Biochemist: This site on an aminopeptidase, possibly just one domain of the enzyme, mixes greasy side chains with acids, bases and loop backbone. How does a nanobody cover the oily parts without stranding the charges?

The target is: MRKDKKQVIGDEIGDAQIKLFLDFEPVDATSPSLHKLIKAYRGLRIDDFERFLTFFVEAGLDLDGKDEHGNDFVALIKDQRNAADYIELIEKARG

The starting nanobody is: EVQLVESGGGLVQPGGSLTLSCAASGFIFSDYILAWYRQAPGKKRELVAGVMSDGATLYMDSVKGRFTISRDNAKNSVYLQMNSLRAEDTAVYYCAAIDFGYSSKIYWGQGTLVTVSS

Computed backbone of the complex, before any changes:
Amino acid sequence: MRKDKKQVIGDEIGDAQIKLFLDFEPVDATSPSLHKLIKAYRGLRIDDFERFLTFFVEAGLDLDGKDEHGNDFVALIKDQRNAADYIELIEKARG
Amino acid sequence: EVQLVESGGGLVQPGGSLTLSCAASGFIFSDYILAWYRQAPGKKRELVAGVMSDGATLYMDSVKGRFTISRDNAKNSVYLQMNSLRAEDTAVYYCAAIDFGYSSKIYWGQGTLVTVSS
């Protein structure tokens, strides 16, 4: 069996990778800010989500964005397992 | 252990098209963001495009409308369709897999050279 010794060494994820979530764009009428929050919620662990929120706010994005049904981030995730910590973070960021 | 193998680089004329492919192996998780980065001589490596497992995409501004990223989760592959190529697109293109969960690492392929020249 041949072994591949050329495996690329992984680099640490940093702020540059977390900031990628600022750049996801919806393909529909969903609020761009809400879309970014939902993608970050699904893609980031809680500590990285907290860092993401600092960048989100710094970029001037809307923490209170809503979908076409009037649901904000909290309304969309509140019944999901493990959502409570993410909700706490967003409420803290909202002030 | 994640392994990424790019292909499809080459020499192309301005205005031309090229498709880059990247086959990923050793994935334990489907939740990686797959991405293409590029690095021109003397420049920092920069994100070109990224795609999540659910199909959500992102692009750097200079490639929007010209490049399309896609992924095939069944084949663990990511693609970059590059159209309307310009001289400033000349770079080594790197496939990347970004694991925000288990490893908290970004993994790189070895790169494929794209040269856009008359």
């Amino acid at each position: 069996m041949r072994k591949d010794k050329k495996q690329v060494i992984g680099d640490e994820i940093g702020d540059a990778q977390i900031k990628l979530f600022l750049d996801f764009e919806p393909v529909d009428a969903t609020s761009p800010s809400l879309h970014k929050l939902i993608k970050a919620y699904r893609g980031l662990r809680i500590d990285d989500f907290e860092r993401f929120l600092t960048f989100f706010v710094e970029a001037g994005l809307d923490l209170d964005g809503k979908d076409e049904h009037g649901n904000d981030f909290v309304a969309l995730i509140k019944d999901q397992r493990n959502a409570a910590d993410y909700i706490e973070l967003i409420e803290k960021a909202r002030g | 252990e994640v392994q990424l193998v790019e292909s499809g680089g080459g020499l192309v004329q301005p205005g031309g098209s090229l498709t880059l492919s990247c086959a990923a192996s050793g994935f334990i998780f489907s939740d990686y963001i797959l991405a293409w980065y590029r690095q021109a001589p003397g420049k920092k490596r920069e994100l070109v495009a990224g795609v999540m497992s659910d199909g959500a995409t992102l692009y750097m501004d200079s490639v929007k409308g010209r490049f399309t990223i896609s992924r095939d989760n069944a084949k663990n592959s990511v693609y970059l369709q590059m159209n309307s190529l310009r001289a400033e697109d000349t770079a080594v293109y790197y496939c990347a897999a970004i694991d925000f969960g288990y490893s908290s690492k970004i993994y790189w392929g070895q790169g494929t050279l794209v040269t856009v020249s008359s």

Structural biologist: The structures and binding effects we discuss are all computed, not measured. Each candidate modifies the best design so far, the template. Numbering runs sequentially along each chain, not by an antibody scheme.

Biochemist: Take G101L and I106L in the binder's CDR3 loop. G101 grazes target R45, while I106 lies against target D11 and makes a backbone hydrogen bond with it. Could these swaps cost some predicted grip?

Structural biologist: No, the modelled grip tightens, and this becomes the template. L101 rests on target G43 and L44; L106 keeps the backbone bond but packs against target Q17. Leucine plausibly fills space that glycine leaves empty, though either swap could be responsible.

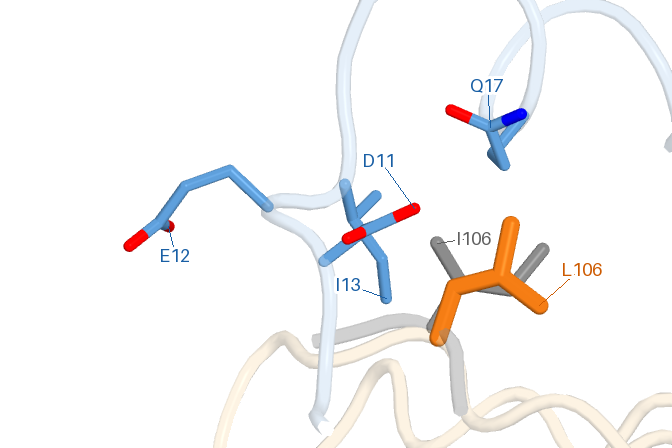
I106L near target D11, E12, I13 and Q17, with the old side chain gray, the new one orange and target residues blue. The close-ups each come from a single predicted structure, whose polar contacts are dashed; only those that persist from model to model count as bonds in the text.

Biochemist: Judge A56D with L58A, in CDR2. A56 touches target F24 and K39; L58 touches target L20, D23 and F24. Does predicted binding drop?

Structural biologist: No, it is predicted to climb, and both swaps stay. D56 adds a salt bridge to target K39, while A58 gives up target L20. Binder K64 also pairs with target E25. Better charge matching may explain the gain, but neither swap is isolated.

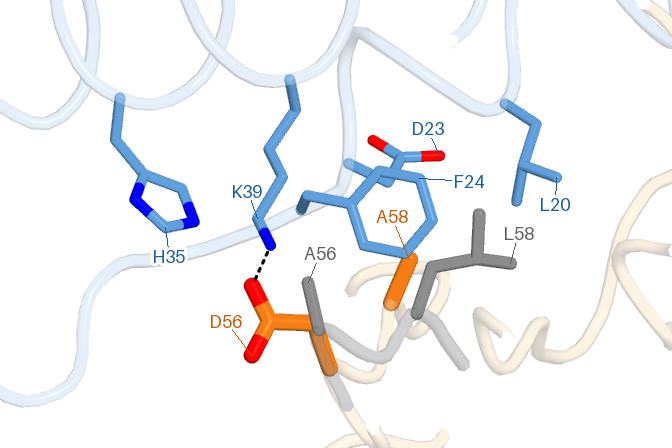
A56D and L58A with target L20, D23, F24 and K39.

Biochemist: Binder Y59, in CDR2, only brushes target D23. Does Y59I compromise computed binding relative to the template?

Structural biologist: Yes, it does in the prediction, so tyrosine stays. I59 is just as peripheral, but binder K64 loses its salt bridge and binder Y37 its hydrogen bond to target A16. The tyrosine may help position its neighbours.

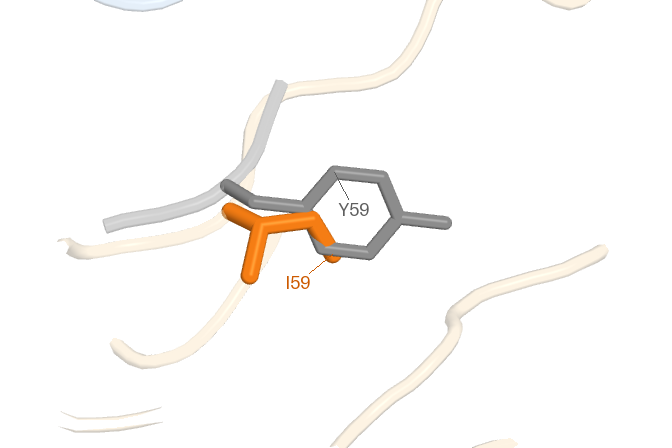
Y59I, with no target residue near enough to draw.

Biochemist: I33 in CDR1 touches target F21, and G50 in CDR2 skims target L20 and F24. With I33L and G50L, would the modelled binder hold more firmly?

Structural biologist: No, its predicted hold is far weaker, and the template stands. Both leucines reach target F21, but the binder shifts and its framework L47 leaves target L20. The added bulk may prevent the original seating.

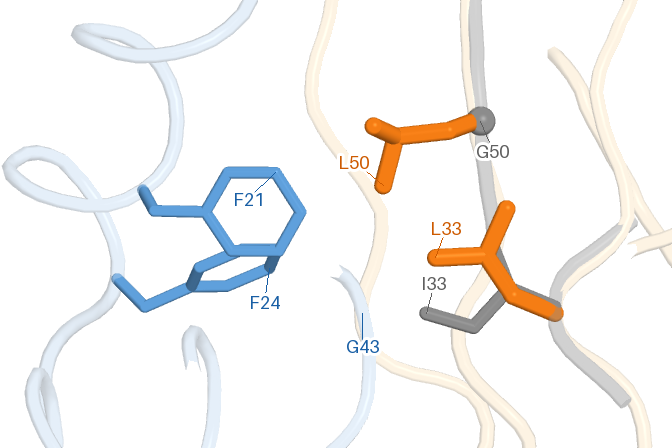
I33L and G50L near target F21, F24 and G43, with the old binder laid onto the new pose.

Biochemist: In CDR3, I98 contacts target I13 and Q17, and Y107 contacts target I9 and G10. Does I98T with Y107Q enhance predicted binding?

Structural biologist: No, it sharply reduces computed binding, and neither is kept. The binder cannot be placed reliably, so there are no new contacts to interpret. Losing nonpolar surface at both positions is a possible cause.

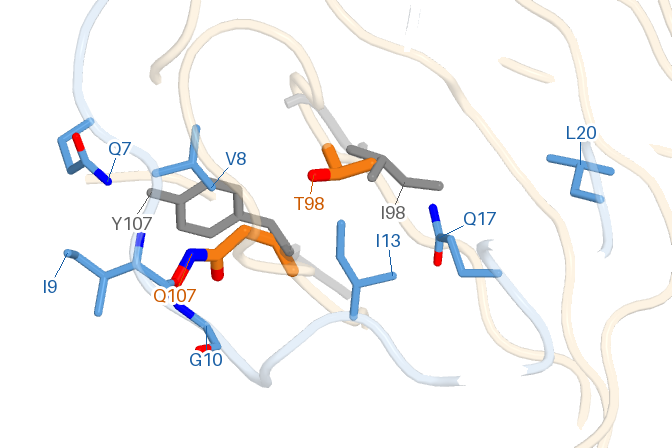
I98T and Y107Q with target I9, G10, I13 and Q17.

Biochemist: D54 in CDR2 pairs with target K39. F100 in CDR3 nestles among target I13, Q17, I18, F21 and L44. What is the predicted consequence of D54I with F100L?

Structural biologist: Decline, and a steep one, with no trustworthy modelled arrangement. The template stays. This candidate removes a charge partner and an aromatic ring together, and either loss could matter.

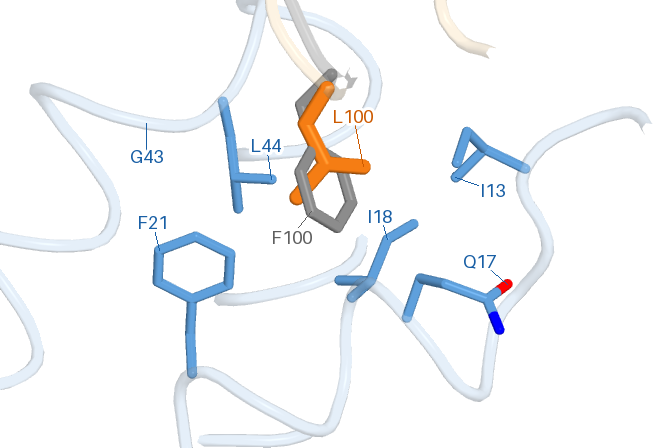
F100L among target I13, Q17, I18, F21 and L44.

Biochemist: Now F100L comes with K105Y, replacing a CDR3 lysine that pairs with target E12. Could that loosen the predicted grip?

Structural biologist: Yes, the modelled grip loosens greatly, so both are dropped. L100 loses target Q17 and I18. Y105 lies along target G10, D11 and E12 and hydrogen bonds to the backbone there, which apparently cannot make up for the missing ring and charge.

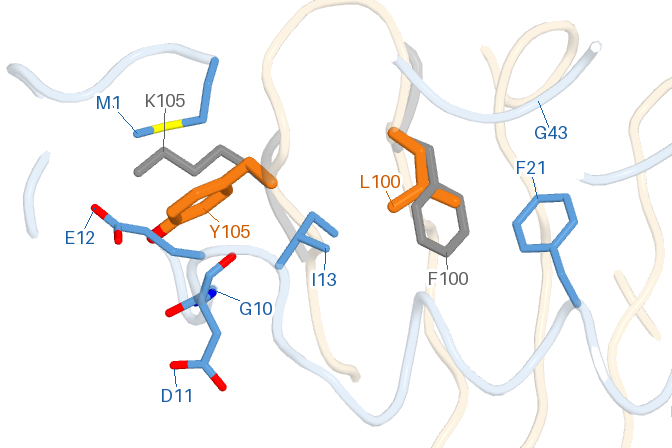
F100L and K105Y with target G10, D11, E12, I13 and F21.

Biochemist: Judge S104R alone, in CDR3, where serine hydrogen bonds to target R45. Does computed binding drop?

Structural biologist: No, predicted binding climbs, and R104 joins the template. It forms a salt bridge with target D48, lies against target I13 and R45, and makes a backbone bond with that isoleucine. Arginine seems to suit the spot by offering a long stem for packing and a positive tip that reaches the acid.

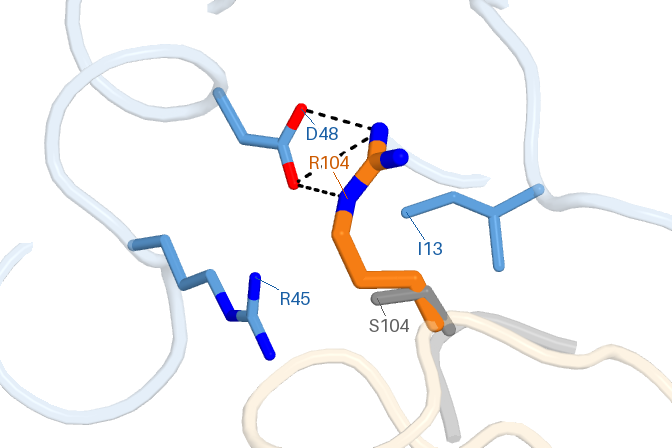
S104R with target I13, R45 and D48.

Biochemist: Binder K105 now just grazes target D11 and I13, while L106 contacts target D11 and Q17. Do K105W and L106R compromise predicted binding?

Structural biologist: Yes, computed binding suffers, so the template is unchanged. W105 covers target G10 through E12, and R106 gains a salt bridge to target D11, but binder I98 loses target Q17 and binder K64 loses target E25. Local gains may come at the expense of the wider fit.

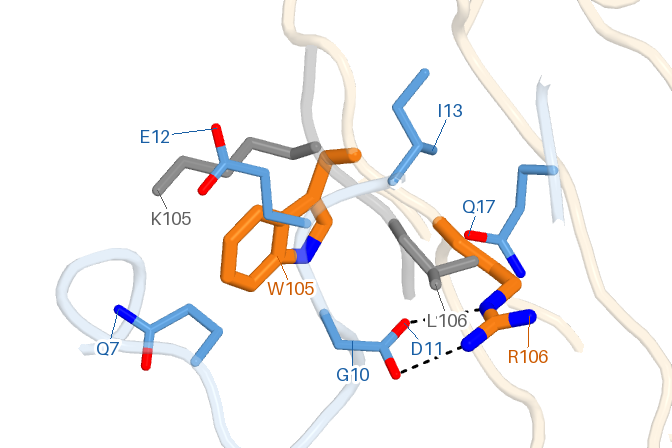
K105W and L106R with target G10, D11, E12 and Q17.

Biochemist: Y102 in CDR3 bonds to target R45 through its backbone, as L106 does to target D11. With Y102G and the reversal L106I, would the predicted hold be firmer?

Structural biologist: Yes, firmer in the model, and both carry forward. Those positions keep their contacts, while binder R104 gains a salt bridge to target E12. Glycine's flexibility or isoleucine's branching may settle the loop, but the contacts cannot tell us which.

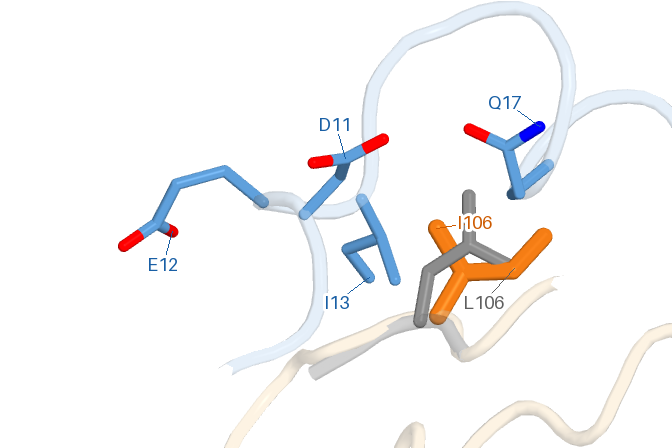
L106I with target D11, E12, I13 and Q17.

Biochemist: Binder A58 touches target D23 and F24. Binder L101 rests on target G43 and L44, its backbone bonding to target R45. What word sums up the prediction for A58L with L101R?

Structural biologist: Decline, so neither stays. L58 regains target L20 as binder I33 loses it. R101 bonds to the backbone of target Y41 and L44, but gives up leucine's packing on the latter and the bond to target R45. That may be a poor exchange.

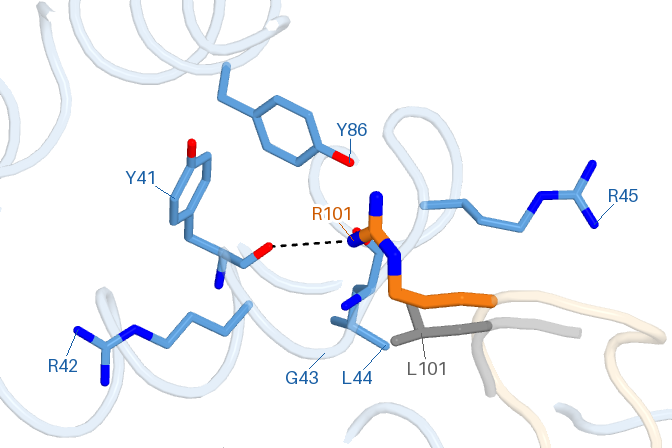
L101R with target Y41, G43, L44 and R45.

Biochemist: Could D54K with F100L cost predicted grip? The aspartate pairs with target K39, and the ring contacts target I13, Q17, F21 and L44.

Structural biologist: Yes, the computed grip loosens severely, and the template stands. K54 finds no stable partner, and L100 loses target Q17. Charge repulsion and a less well filled pocket could both contribute.

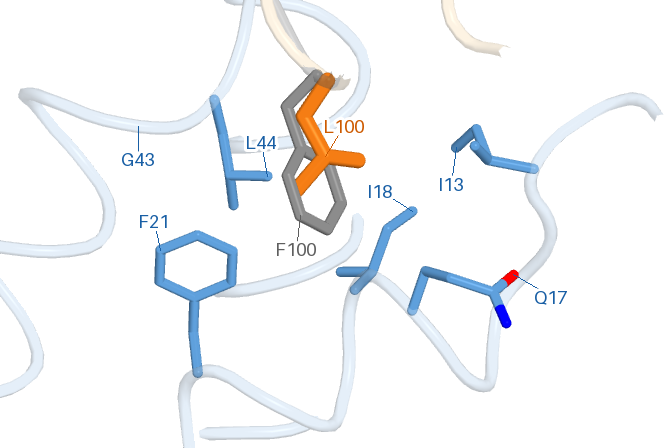
F100L with target I13, Q17, F21 and L44.

Biochemist: Judge A58L with I106L. The alanine meets target D23 and F24, and the isoleucine meets target D11 and Q17. Does modelled binding drop?

Structural biologist: Yes, it is predicted to drop a long way, so neither is adopted. L58 again takes target L20 as binder I33 loses it. L106 keeps its backbone bond but stops packing against target D11. Both leucines occur in an earlier improved candidate, so their effect may depend on the surrounding residues.

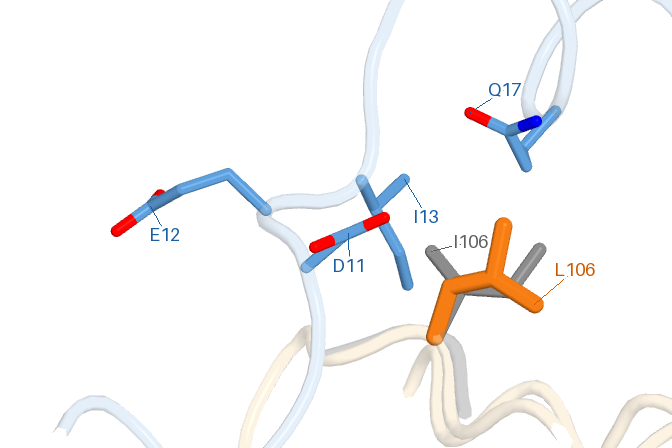
I106L with target D11, E12, I13 and Q17.

Biochemist: M52 in CDR2 lies against target F24 and K39, and binder I98 against target Q17. Does M52Y with I98R compromise predicted binding?

Structural biologist: Yes, badly, and no dependable complex is predicted. We keep the template. A rigid ring may fit less easily than methionine, or arginine may bury an unpaired charge, but that is conjecture.

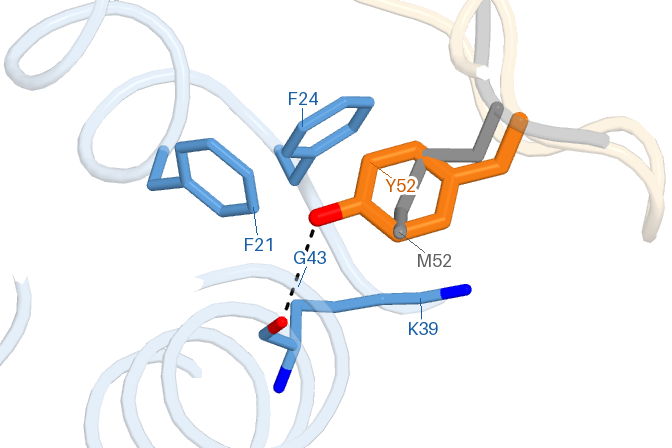
M52Y with target F21, F24, K39 and G43.

Biochemist: T57 in CDR2 skirts target D23 through E25, and binder F100 sits between target I13, F21 and L44. With T57N and F100W, would the modelled hold be firmer?

Structural biologist: No, it is expected to be far weaker, and both are discarded. No reliable placement emerges. Tryptophan may be too large for the pocket, although the threonine swap could share the blame.

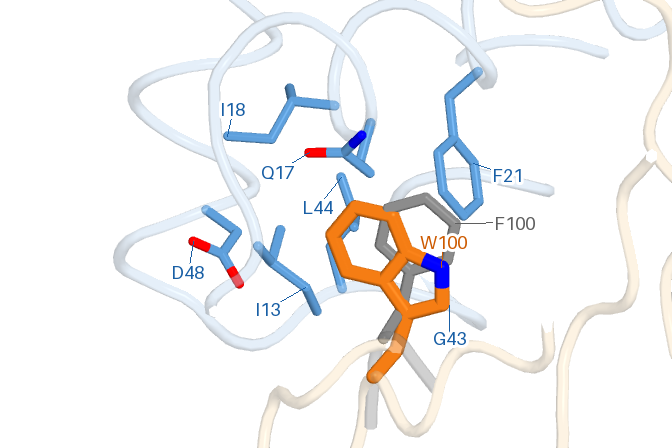
F100W with target I13, Q17, F21 and L44.

Biochemist: A35 in CDR1 has no lasting target contact, while binder K105 pairs with target E12. Does A35D with K105N enhance computed binding?

Structural biologist: No, predicted binding falls greatly, leaving the template as it is. N105 touches target I9 and loses the salt bridge, D35 brushes target L20, and binder R104 sits near the like charge of target R51. An acid beside a greasy surface probably adds to the cost.

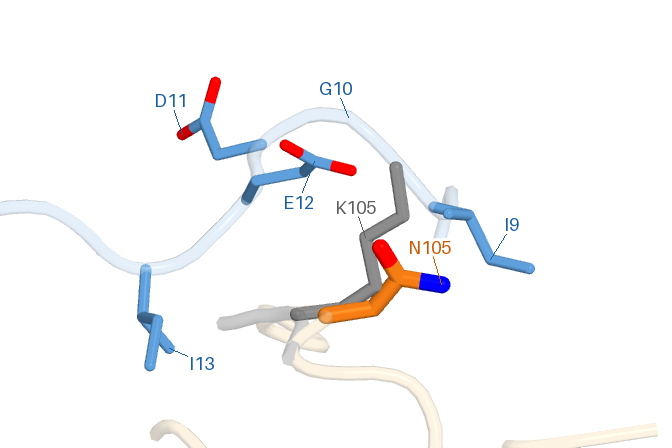
K105N with target I9, G10, D11 and E12.

Biochemist: Binder D54 pairs with target K39, and binder R104 with target E12 and D48. What is predicted for D54T with R104I?

Structural biologist: Decline, a large one, so neither is retained. T54 has no steady partner. I104 still lies against target I13 and R45, but the salt bridges and backbone bond disappear. Packing alone seems unable to replace the polar links lost at these positions.

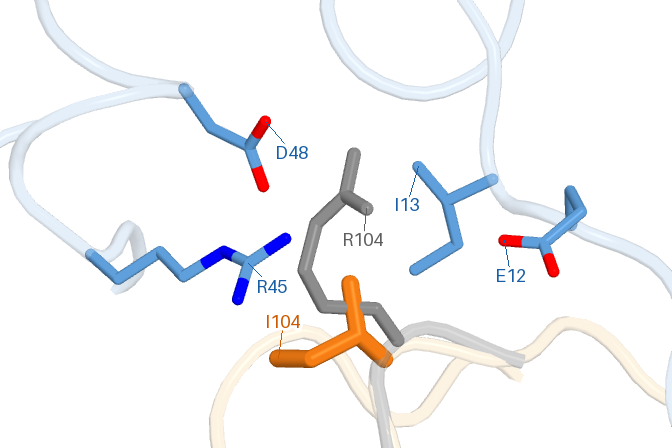
R104I with target E12, I13, R45 and D48.

Biochemist: Binder D54 and D56 both pair with target K39. Could D54K with D56E cost some predicted grip?

Structural biologist: Yes, the modelled grip loosens, and both aspartates stay. E56 preserves its salt bridge and adds a hydrogen bond to target H35, whereas K54 makes no lasting contact. The charge reversal is the likelier cause.

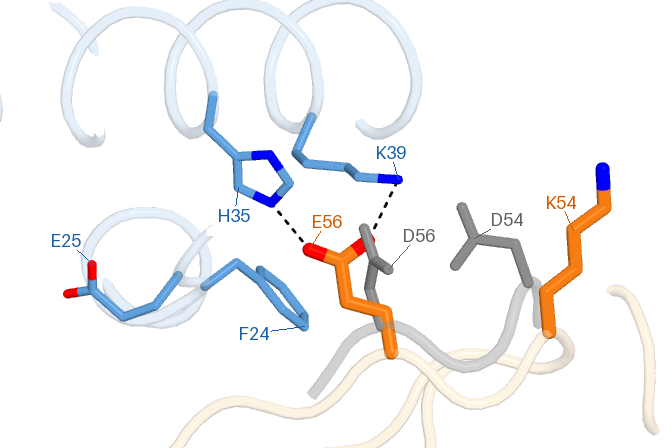
D54K and D56E with target F24, E25, H35 and K39.

Biochemist: Judge D56S with L101G. The aspartate contacts target F24 and K39, and the leucine covers target G43 and L44. Does computed binding drop?

Structural biologist: Yes, it drops in the prediction, and the template stands. S56 offers target K39 a hydrogen bond in place of a salt bridge, and G101 merely grazes target R45. Weaker charge pairing and lost packing may both count.

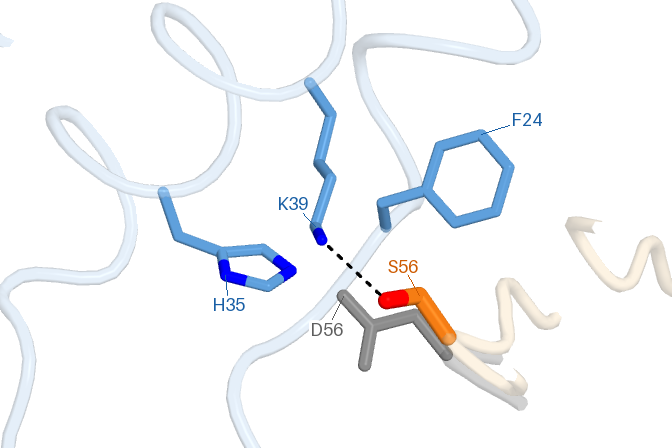
D56S with target F24, H35 and K39.

Biochemist: Which design comes out best overall?

Structural biologist: The one carrying A56D, L58A, G101L, Y102G and S104R, with position 106 back at isoleucine. It is predicted to bind far better than the start, with a confidently modelled interface.

Its sequence is: EVQLVESGGGLVQPGGSLTLSCAASGFIFSDYILAWYRQAPGKKRELVAGVMSDGDTAYMDSVKGRFTISRDNAKNSVYLQMNSLRAEDTAVYYCAAIDFLGSRKIYWGQGTLVTVSS

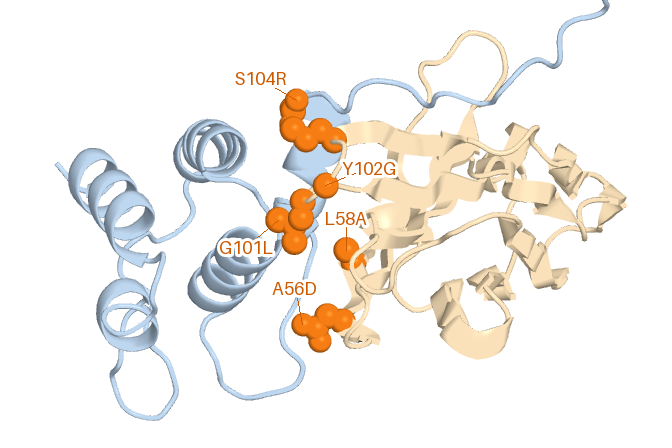
The whole final complex, with the target pale blue, the binder pale orange and side chains that differ from the start as orange spheres.

Biochemist: So what does this target want from a binder?

Structural biologist: The predictions favor a nonpolar centre flanked by matched charges. In the centre, binder F100 sits among target I13, F21 and L44, with binder L101 and I98 alongside. Binder I33, L47 and M52 cover target L20, F21 and F24. On one flank, acids at binder 54 and 56 meet target K39, and binder K64 meets target E25. On the other, binder R104 reaches target E12 and D48, with binder K105 sharing the glutamate. Binder G102 and I106 supply backbone bonds, while binder Y107 and W108 hold the target loop from I9 to D11.

The predicted benefit of R104 and the value of keeping binder Y59 rest on single swaps; the other preferences come from pairs or from contacts alone and are less certain. With that caution, the predictions favor keeping binder 35, 50 and 58 small and phenylalanine at 100. They argue against polar replacements at 98, removing the acid at 54, and trading away the positive charges at 104 and 105, even for side chains that touch more of the target.